Fitting a nanobody to a PIG-L family deacetylase

A methionine sits on a helix of this PIG-L family deacetylase from Chloroflexota, its flexible, greasy side chain flanked by an alanine and an isoleucine. Our starting nanobody covers that patch and reaches a second stretch of helix and loop nearby.

The target: MAESALGKPDWSNVQRALVIMAHPDDPDFTCAGTVIQMARQGIEVTYMILTNGDKGNHNPEITRNQLIAMRKIEQRNAAQLCGVKQVLFMGEEDGFLRPTRSIRKRVTREIRRIRPELIICPHPDRYLVGEGYINHPDHRNAGLVALEAIFPAADNPMFYPDMADEGYLPHKISQLYVVGHEQPNVEIDITDDINQKIQAILCHTSQIANPEEAPQRWRERWGETQPDGSVRYFERFRVMRFDR

The starting nanobody: QVQLVESGGGSVQAGGSLRLSCAASGSTSNIYTMGWFRQAPGKEREGVAALFTFVDLTYYADSVKGRFTVSLDNAKNTVYLQMNSLKPEDTALYYCAASKLVIIDLERPKQFAYWGQGTQVTVSA

Folding the sequences together gives this model.
């Protein structure tokens, strides 16, 4: 019954975008196809990764500091393949991200410095996924950190007034893209970009156990067979627009 | 545009030692993994040892662990393989390899984009 067409993105007034995510590799799994398209149109995309990803390996010969260094390189390699301008690492401990005043101030500073029209972030209010998964607490807390930094913090000069002395003036974004939302309203066809997205994901060699086999499983899981028998790929978002 | 040049191969008797060198030149700034592979006649190429250029972490094949040591002179972009307590089964053509990826194990030679021409190591009984 409900088969309404999802809307298309509108990037006509977007010059800069900021992707805020919890862990290394999160942007590549969730929005790399979209980011590739943004970069191709000349939009300057920045990744902000809130945690170190330091729980992502059980090999006893690899220390946490070594893993952190590896995952930074992996994320930069993946970002370069997607045309991303820069990657910011905020240094929070994997598994323990909380929406504290400290991380909010740091994220607010970067929003004011970068002045993005569009921010992509995780869903701040999703605890259970489908029928079998508990959403990682860092994912929803990354969404909360992003939202609290976007509004009211970045927008209101009374938040962190010392930043004005450093040249970080208030900033309002015009669009918010939420990944992993149950009620998306925008759909982006990434079929022509799926190969590049998969190559970006494969840069995370510390995290991908079966790199020869995993791409086929991802294509099977993500592909959507069309009435004509062709297979297409999509990234979907809940989008908020803030006209003034 | 990375070139790898191995040196230091030769013949020794069992129990002896050799030190291999691999000098990297060209566009080396984004090389994150360097390592050594070997191929005996009639056998598949196998990983021997690898290291990362950005952290102090090394990996070894079980067959050489405790006997071989891989190391890096980052200023010269040169990786070394010190081979001690050599056995006849170590006889092989030894290749230096490099990657712009972080390669965590030795079983993925296809992820290494750059290869040297190889240097022969022969260990007599």

Every structure and binding effect here is a computer prediction, with nothing measured. Numbering is sequential along each chain, with no antibody scheme. Each mutant is built on the best design so far, called the parent.

With L57G, the nanobody is predicted to grip the target worse. Its Leu57, in CDR2, only grazes the target's Glu61, Ile62, Gln66 and Met70, yet the glycine mutant has no reliable docked structure. Glycine may loosen the loop or remove support for its neighbors. Leucine stays.

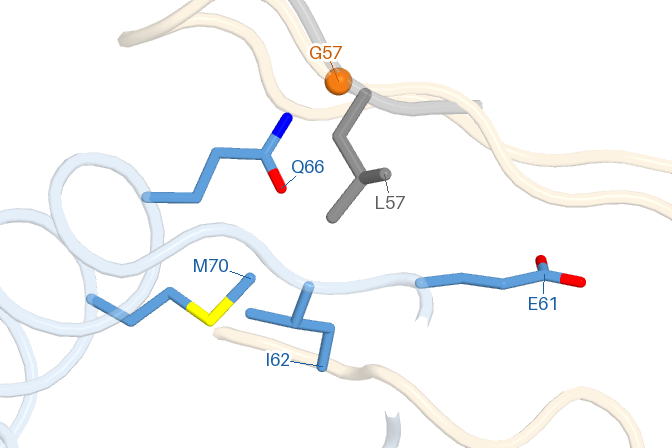
L57G beside target Glu61, Ile62, Gln66 and Met70, with the old side chain gray, the new orange and the target's residues blue. Dashes in these pictures mark polar contacts in a single prediction; only those that persist from model to model count as bonds in the text.

The F54M mutant performs worse than the parent in the model. Phe54 of CDR2 lies across the target's Ala69, Met70 and Ile73, and with methionine the binding mode becomes uncertain. A flat, rigid ring probably covers this patch better than a flexible chain, so it remains.

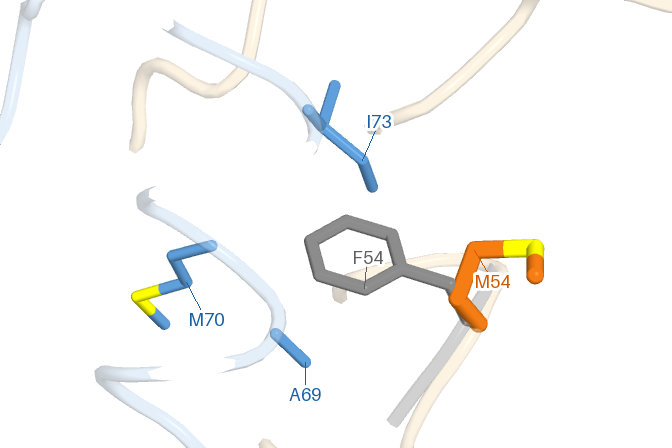
F54M laid onto the parent's pose, with target Ala69, Met70 and Ile73.

F52Y is predicted to be a stronger binder and becomes the parent. Either ring at this CDR2 position rests on the target's Met70, and the added hydroxyl has no evident partner. In CDR3, Ile103 picks up target Thr205, while Arg108 trades packing on Pro211 for a salt bridge to Glu212. The benefit may therefore be indirect.

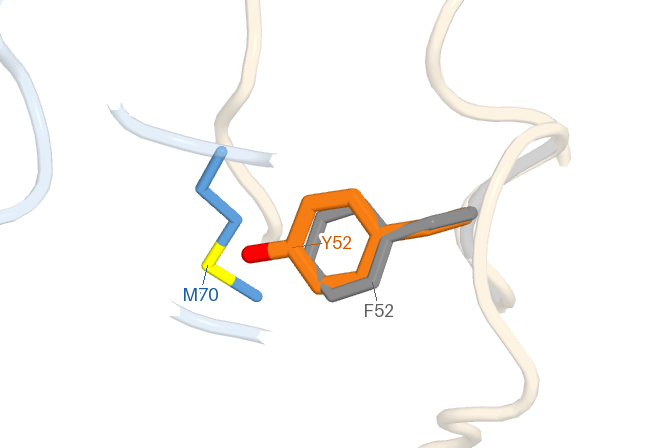
F52Y next to target Met70.

The binder bearing Y59R/I103V is expected to engage the target far more tightly, and both changes carry forward. In CDR2, Tyr59 only brushes the target's Glu61 and Ile62, whereas arginine forms a salt bridge with Glu61. In CDR3, the shorter Val103 lets go of target Thr205.

Elsewhere, the nanobody's Ile104 reaches Met70 and its Val102 leaves Glu74. Its Arg108 gives up Glu212 to lean on Pro211 and hydrogen-bond to the Ala209 backbone. The new charge pair is an appealing explanation, but the two changes arrive together.

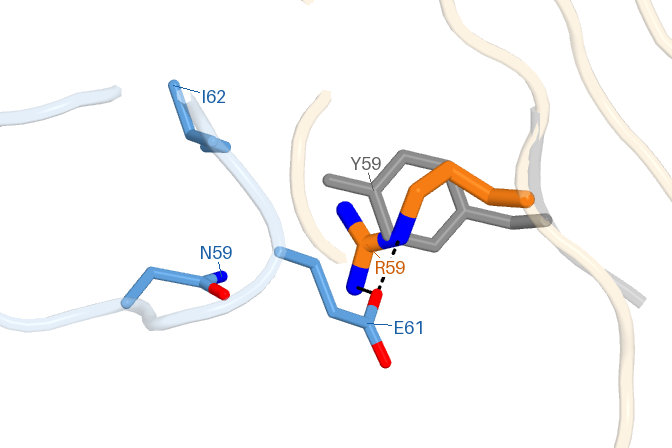
Y59R with target Asn59, Glu61 and Ile62.

Owing to Y52F/R59Y, the modelled complex weakens, and the parent stands. The nanobody's Phe52 still meets target Met70 and its Val102 regains Glu74, but Tyr59 loses the Glu61 salt bridge and finds no lasting contact. This mutant is simply the starting design plus I103V, so that valine alone cannot match the parent.

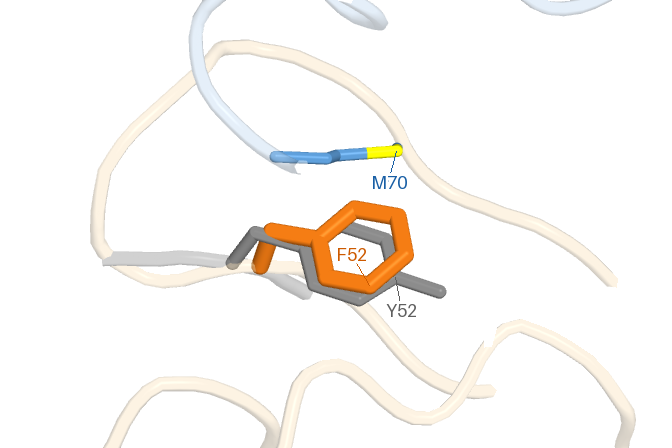
Y52F beside target Met70.

With Q111F, the predicted grip is worse, so we keep glutamine. Gln111 of CDR3 only skims the target's Thr205 and Pro211, while phenylalanine packs against the proline. The nanobody's Val102 and Val103 gain Glu74 and Thr205 respectively, but Ile104 leaves Met70 and Arg108 loses both Ala209 and Pro211. The ring seems to displace a more useful arginine.

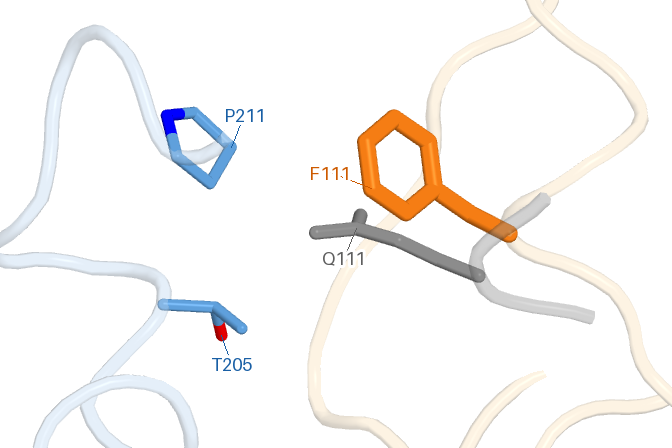
Q111F with target Thr205 and Pro211.

The Y32N/F54L mutant performs far worse in the prediction and is dropped. Tyr32 of CDR1 and Phe54 of CDR2 both press on the target's Ile73, with Phe54 also covering Ala69 and Met70. Without them, no convincing complex emerges. Losing two rings plausibly strips much of the hydrophobic cover, though their shares cannot be separated.

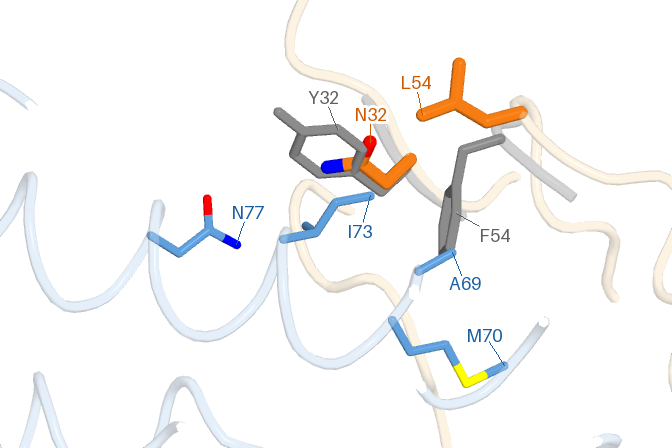
Y32N/F54L overlaid on the parent's pose, with target Ala69, Met70, Ile73 and Asn77.

Y32D/Y52K is predicted to be a far weaker binder, and the parent is retained. The two tyrosines sit against the target's Ile73 and Met70, and their charged replacements leave the nanobody without a dependable placement. Burying charge against nonpolar side chains is costly, which could count against either change.

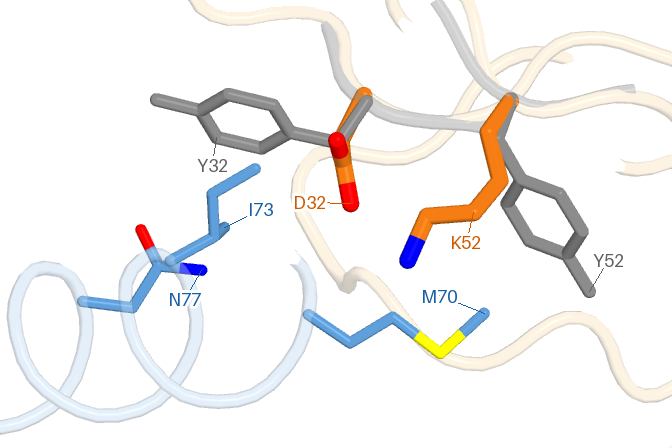
Y32D/Y52K superimposed on the parent's pose, with target Met70, Ile73 and Asn77.

The binder bearing L57M is computed to engage less tightly and is set aside. In this parent, Leu57 packs against the target's Gln66. Methionine adds Ile62 and Met70, but the nanobody's Val55 loses its own hold on Gln66. As with glycine, the extra flexibility may shape CDR2 less well than branched leucine does.

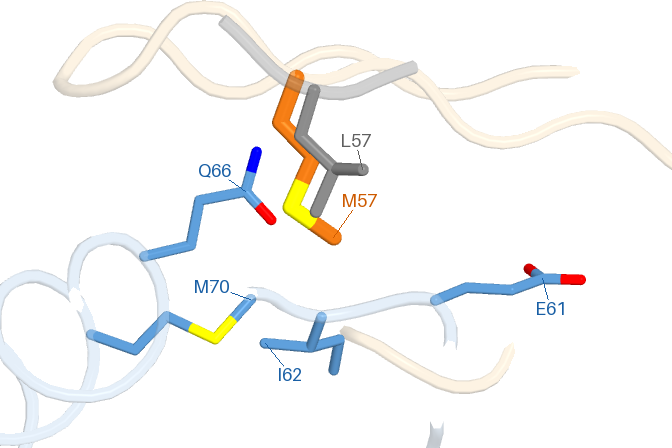
L57M among target Glu61, Ile62, Gln66 and Met70.

Owing to I104Q, the predicted complex strengthens, giving a new parent. Ile104 of CDR3 touches the target's Met70 and Ser206. Glutamine gives up Met70, keeps Ser206, and both packs against and hydrogen-bonds to Thr205. An amide seems to suit this polar pair better than a hydrocarbon does.

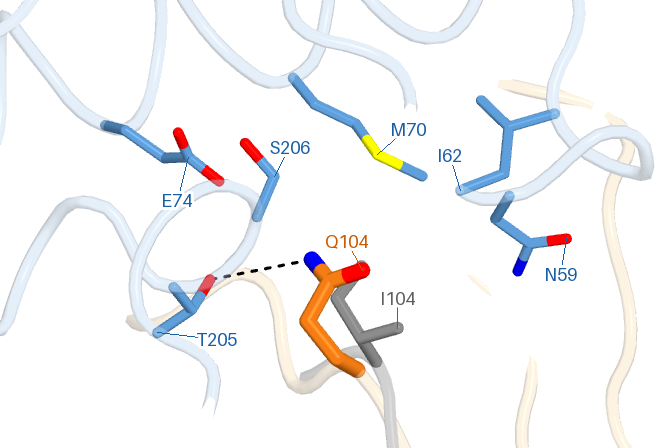
I104Q with target Asn59, Ile62, Met70, Glu74, Thr205 and Ser206.

With R59Y/K100R, the nanobody is expected to grip worse, and neither change is kept. In this parent, its Arg59 merely grazes the target's Asn59 and Ile62, with the Glu61 bridge no longer evident, and tyrosine makes no stable contact. Position 100 in CDR3 keeps its backbone hydrogen bond to target Asn77, and Val102 regains Glu74. These contacts do not explain the decline.

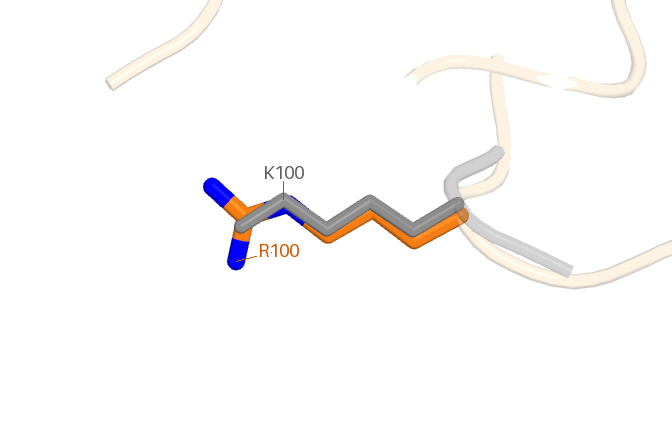
K100R, with no target residue near enough to draw.

The V102Y mutant performs far worse in the model and is discarded. Val102 of CDR3 nestles against the target's Met70 and Ile73 while its backbone hydrogen-bonds to Thr205, linking the two halves of the site. With tyrosine, the model cannot settle on a complex, probably because the ring is too large for the space.

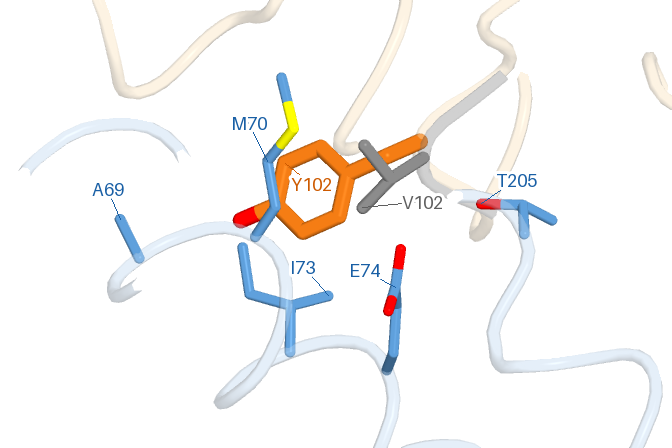
V102Y laid onto the parent's pose, with target Ala69, Met70, Ile73, Glu74 and Thr205.

Q104H is predicted to be a far weaker binder, so glutamine remains. Histidine touches the target's Met70, Thr205 and Ser206, and hydrogen-bonds to Glu74 and the Ser206 backbone. The nanobody's Val102 also gains Glu74, and its Lys110 pairs with Glu212. But glutamine's hydrogen bond to Thr205 disappears, as does the one from the nanobody's Asp56 backbone to Gln66. Fitting the rigid ring may shift the whole binder.

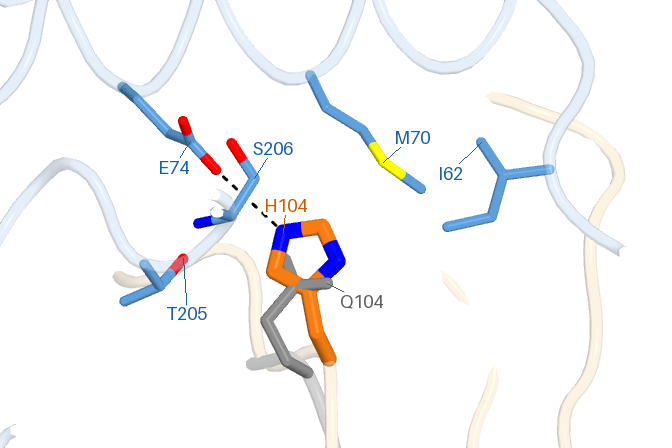
Q104H with target Ile62, Met70, Glu74, Thr205 and Ser206.

The binder bearing Y52R/L57W is modelled as engaging far less tightly, and we stay with the parent. Tyr52 and Leu57 rest on the target's Met70 and Gln66, and the mutant has no trustworthy docking arrangement. Charge beside the methionine, crowding by tryptophan, or both could be responsible.

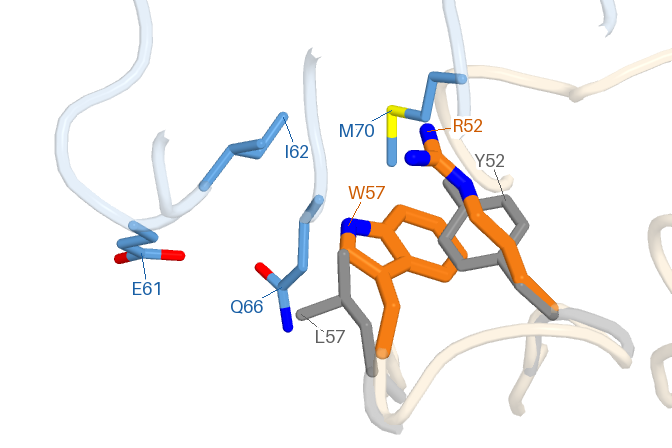
Y52R/L57W overlaid on the parent's pose, with target Glu61, Ile62, Gln66 and Met70.

Owing to Q111D, the computed complex weakens sharply, and the change is rejected. Aspartate loses glutamine's faint touch on target Thr205 and Pro211. The nanobody's Arg108 and Lys110 both form salt bridges to Glu212, but Arg108 loses its hydrogen bond to the Ala209 backbone. Q111F breaks that same bond, suggesting that glutamine helps position the arginine.

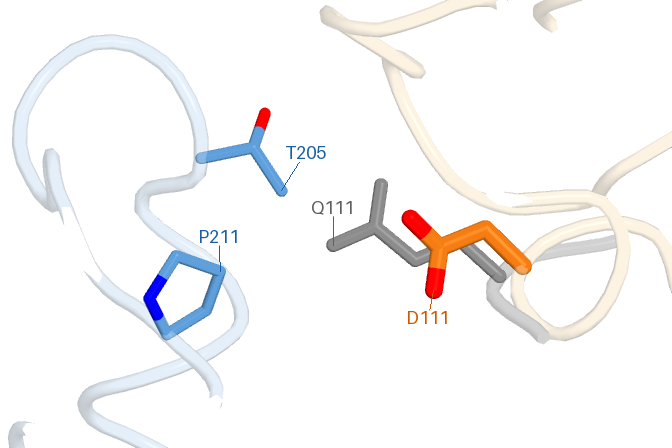
Q111D near target Thr205 and Pro211.

With K100Y, the predicted grip is worse, and lysine stays. Both residues hydrogen-bond to the target's Asn77 through their backbone, so the contacts offer no explanation. Lysine's charge or its influence on the CDR3 loop may matter.

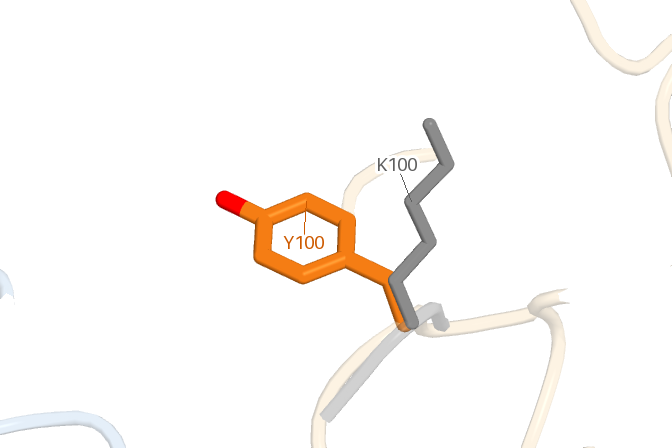
K100Y, with no target residue close enough to show.

The best design overall carries F52Y/Y59R/I103V/I104Q. It is predicted to bind far better than the start, with a confidently modelled interface.

Its sequence: QVQLVESGGGSVQAGGSLRLSCAASGSTSNIYTMGWFRQAPGKEREGVAALYTFVDLTRYADSVKGRFTVSLDNAKNTVYLQMNSLKPEDTALYYCAASKLVVQDLERPKQFAYWGQGTQVTVSA

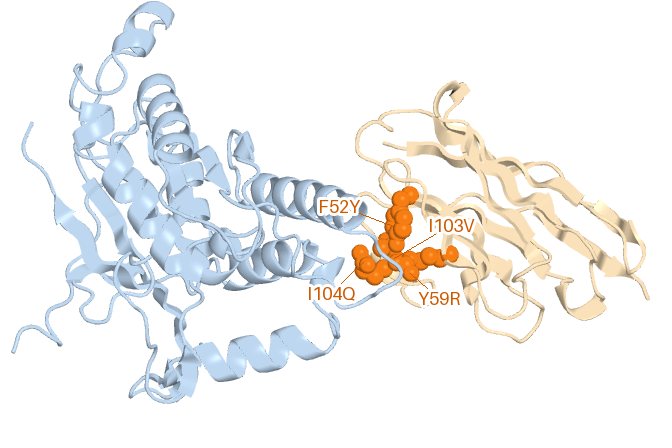
The whole final complex, with the target pale blue, the nanobody pale orange and the side chains that differ from the start as orange spheres.

The predictions favor a binder that covers the target's Ala69, Met70 and Ile73 with aromatic rings, here Tyr32, Tyr52 and Phe54, with a small Val102 tucked alongside. On the flank, Val55, Leu57 and the Asp56 backbone hold the target's Gln66. Designs with arginine at binder position 59, near target Glu61, do better than those with tyrosine, although that change is never isolated and its salt bridge does not persist.

Across the site, the predictions favor Gln104 hydrogen-bonding to the target's Thr205, and Arg108 meeting the Ala209 backbone and Pro211, with Gln111 left in place nearby. Lys100 bonds to target Asn77 through its backbone, and Leu101 rests on Cys203. They argue against charges or smaller side chains in place of the aromatic rings, bulk at position 102, and extra contacts bought at the expense of existing hydrogen bonds.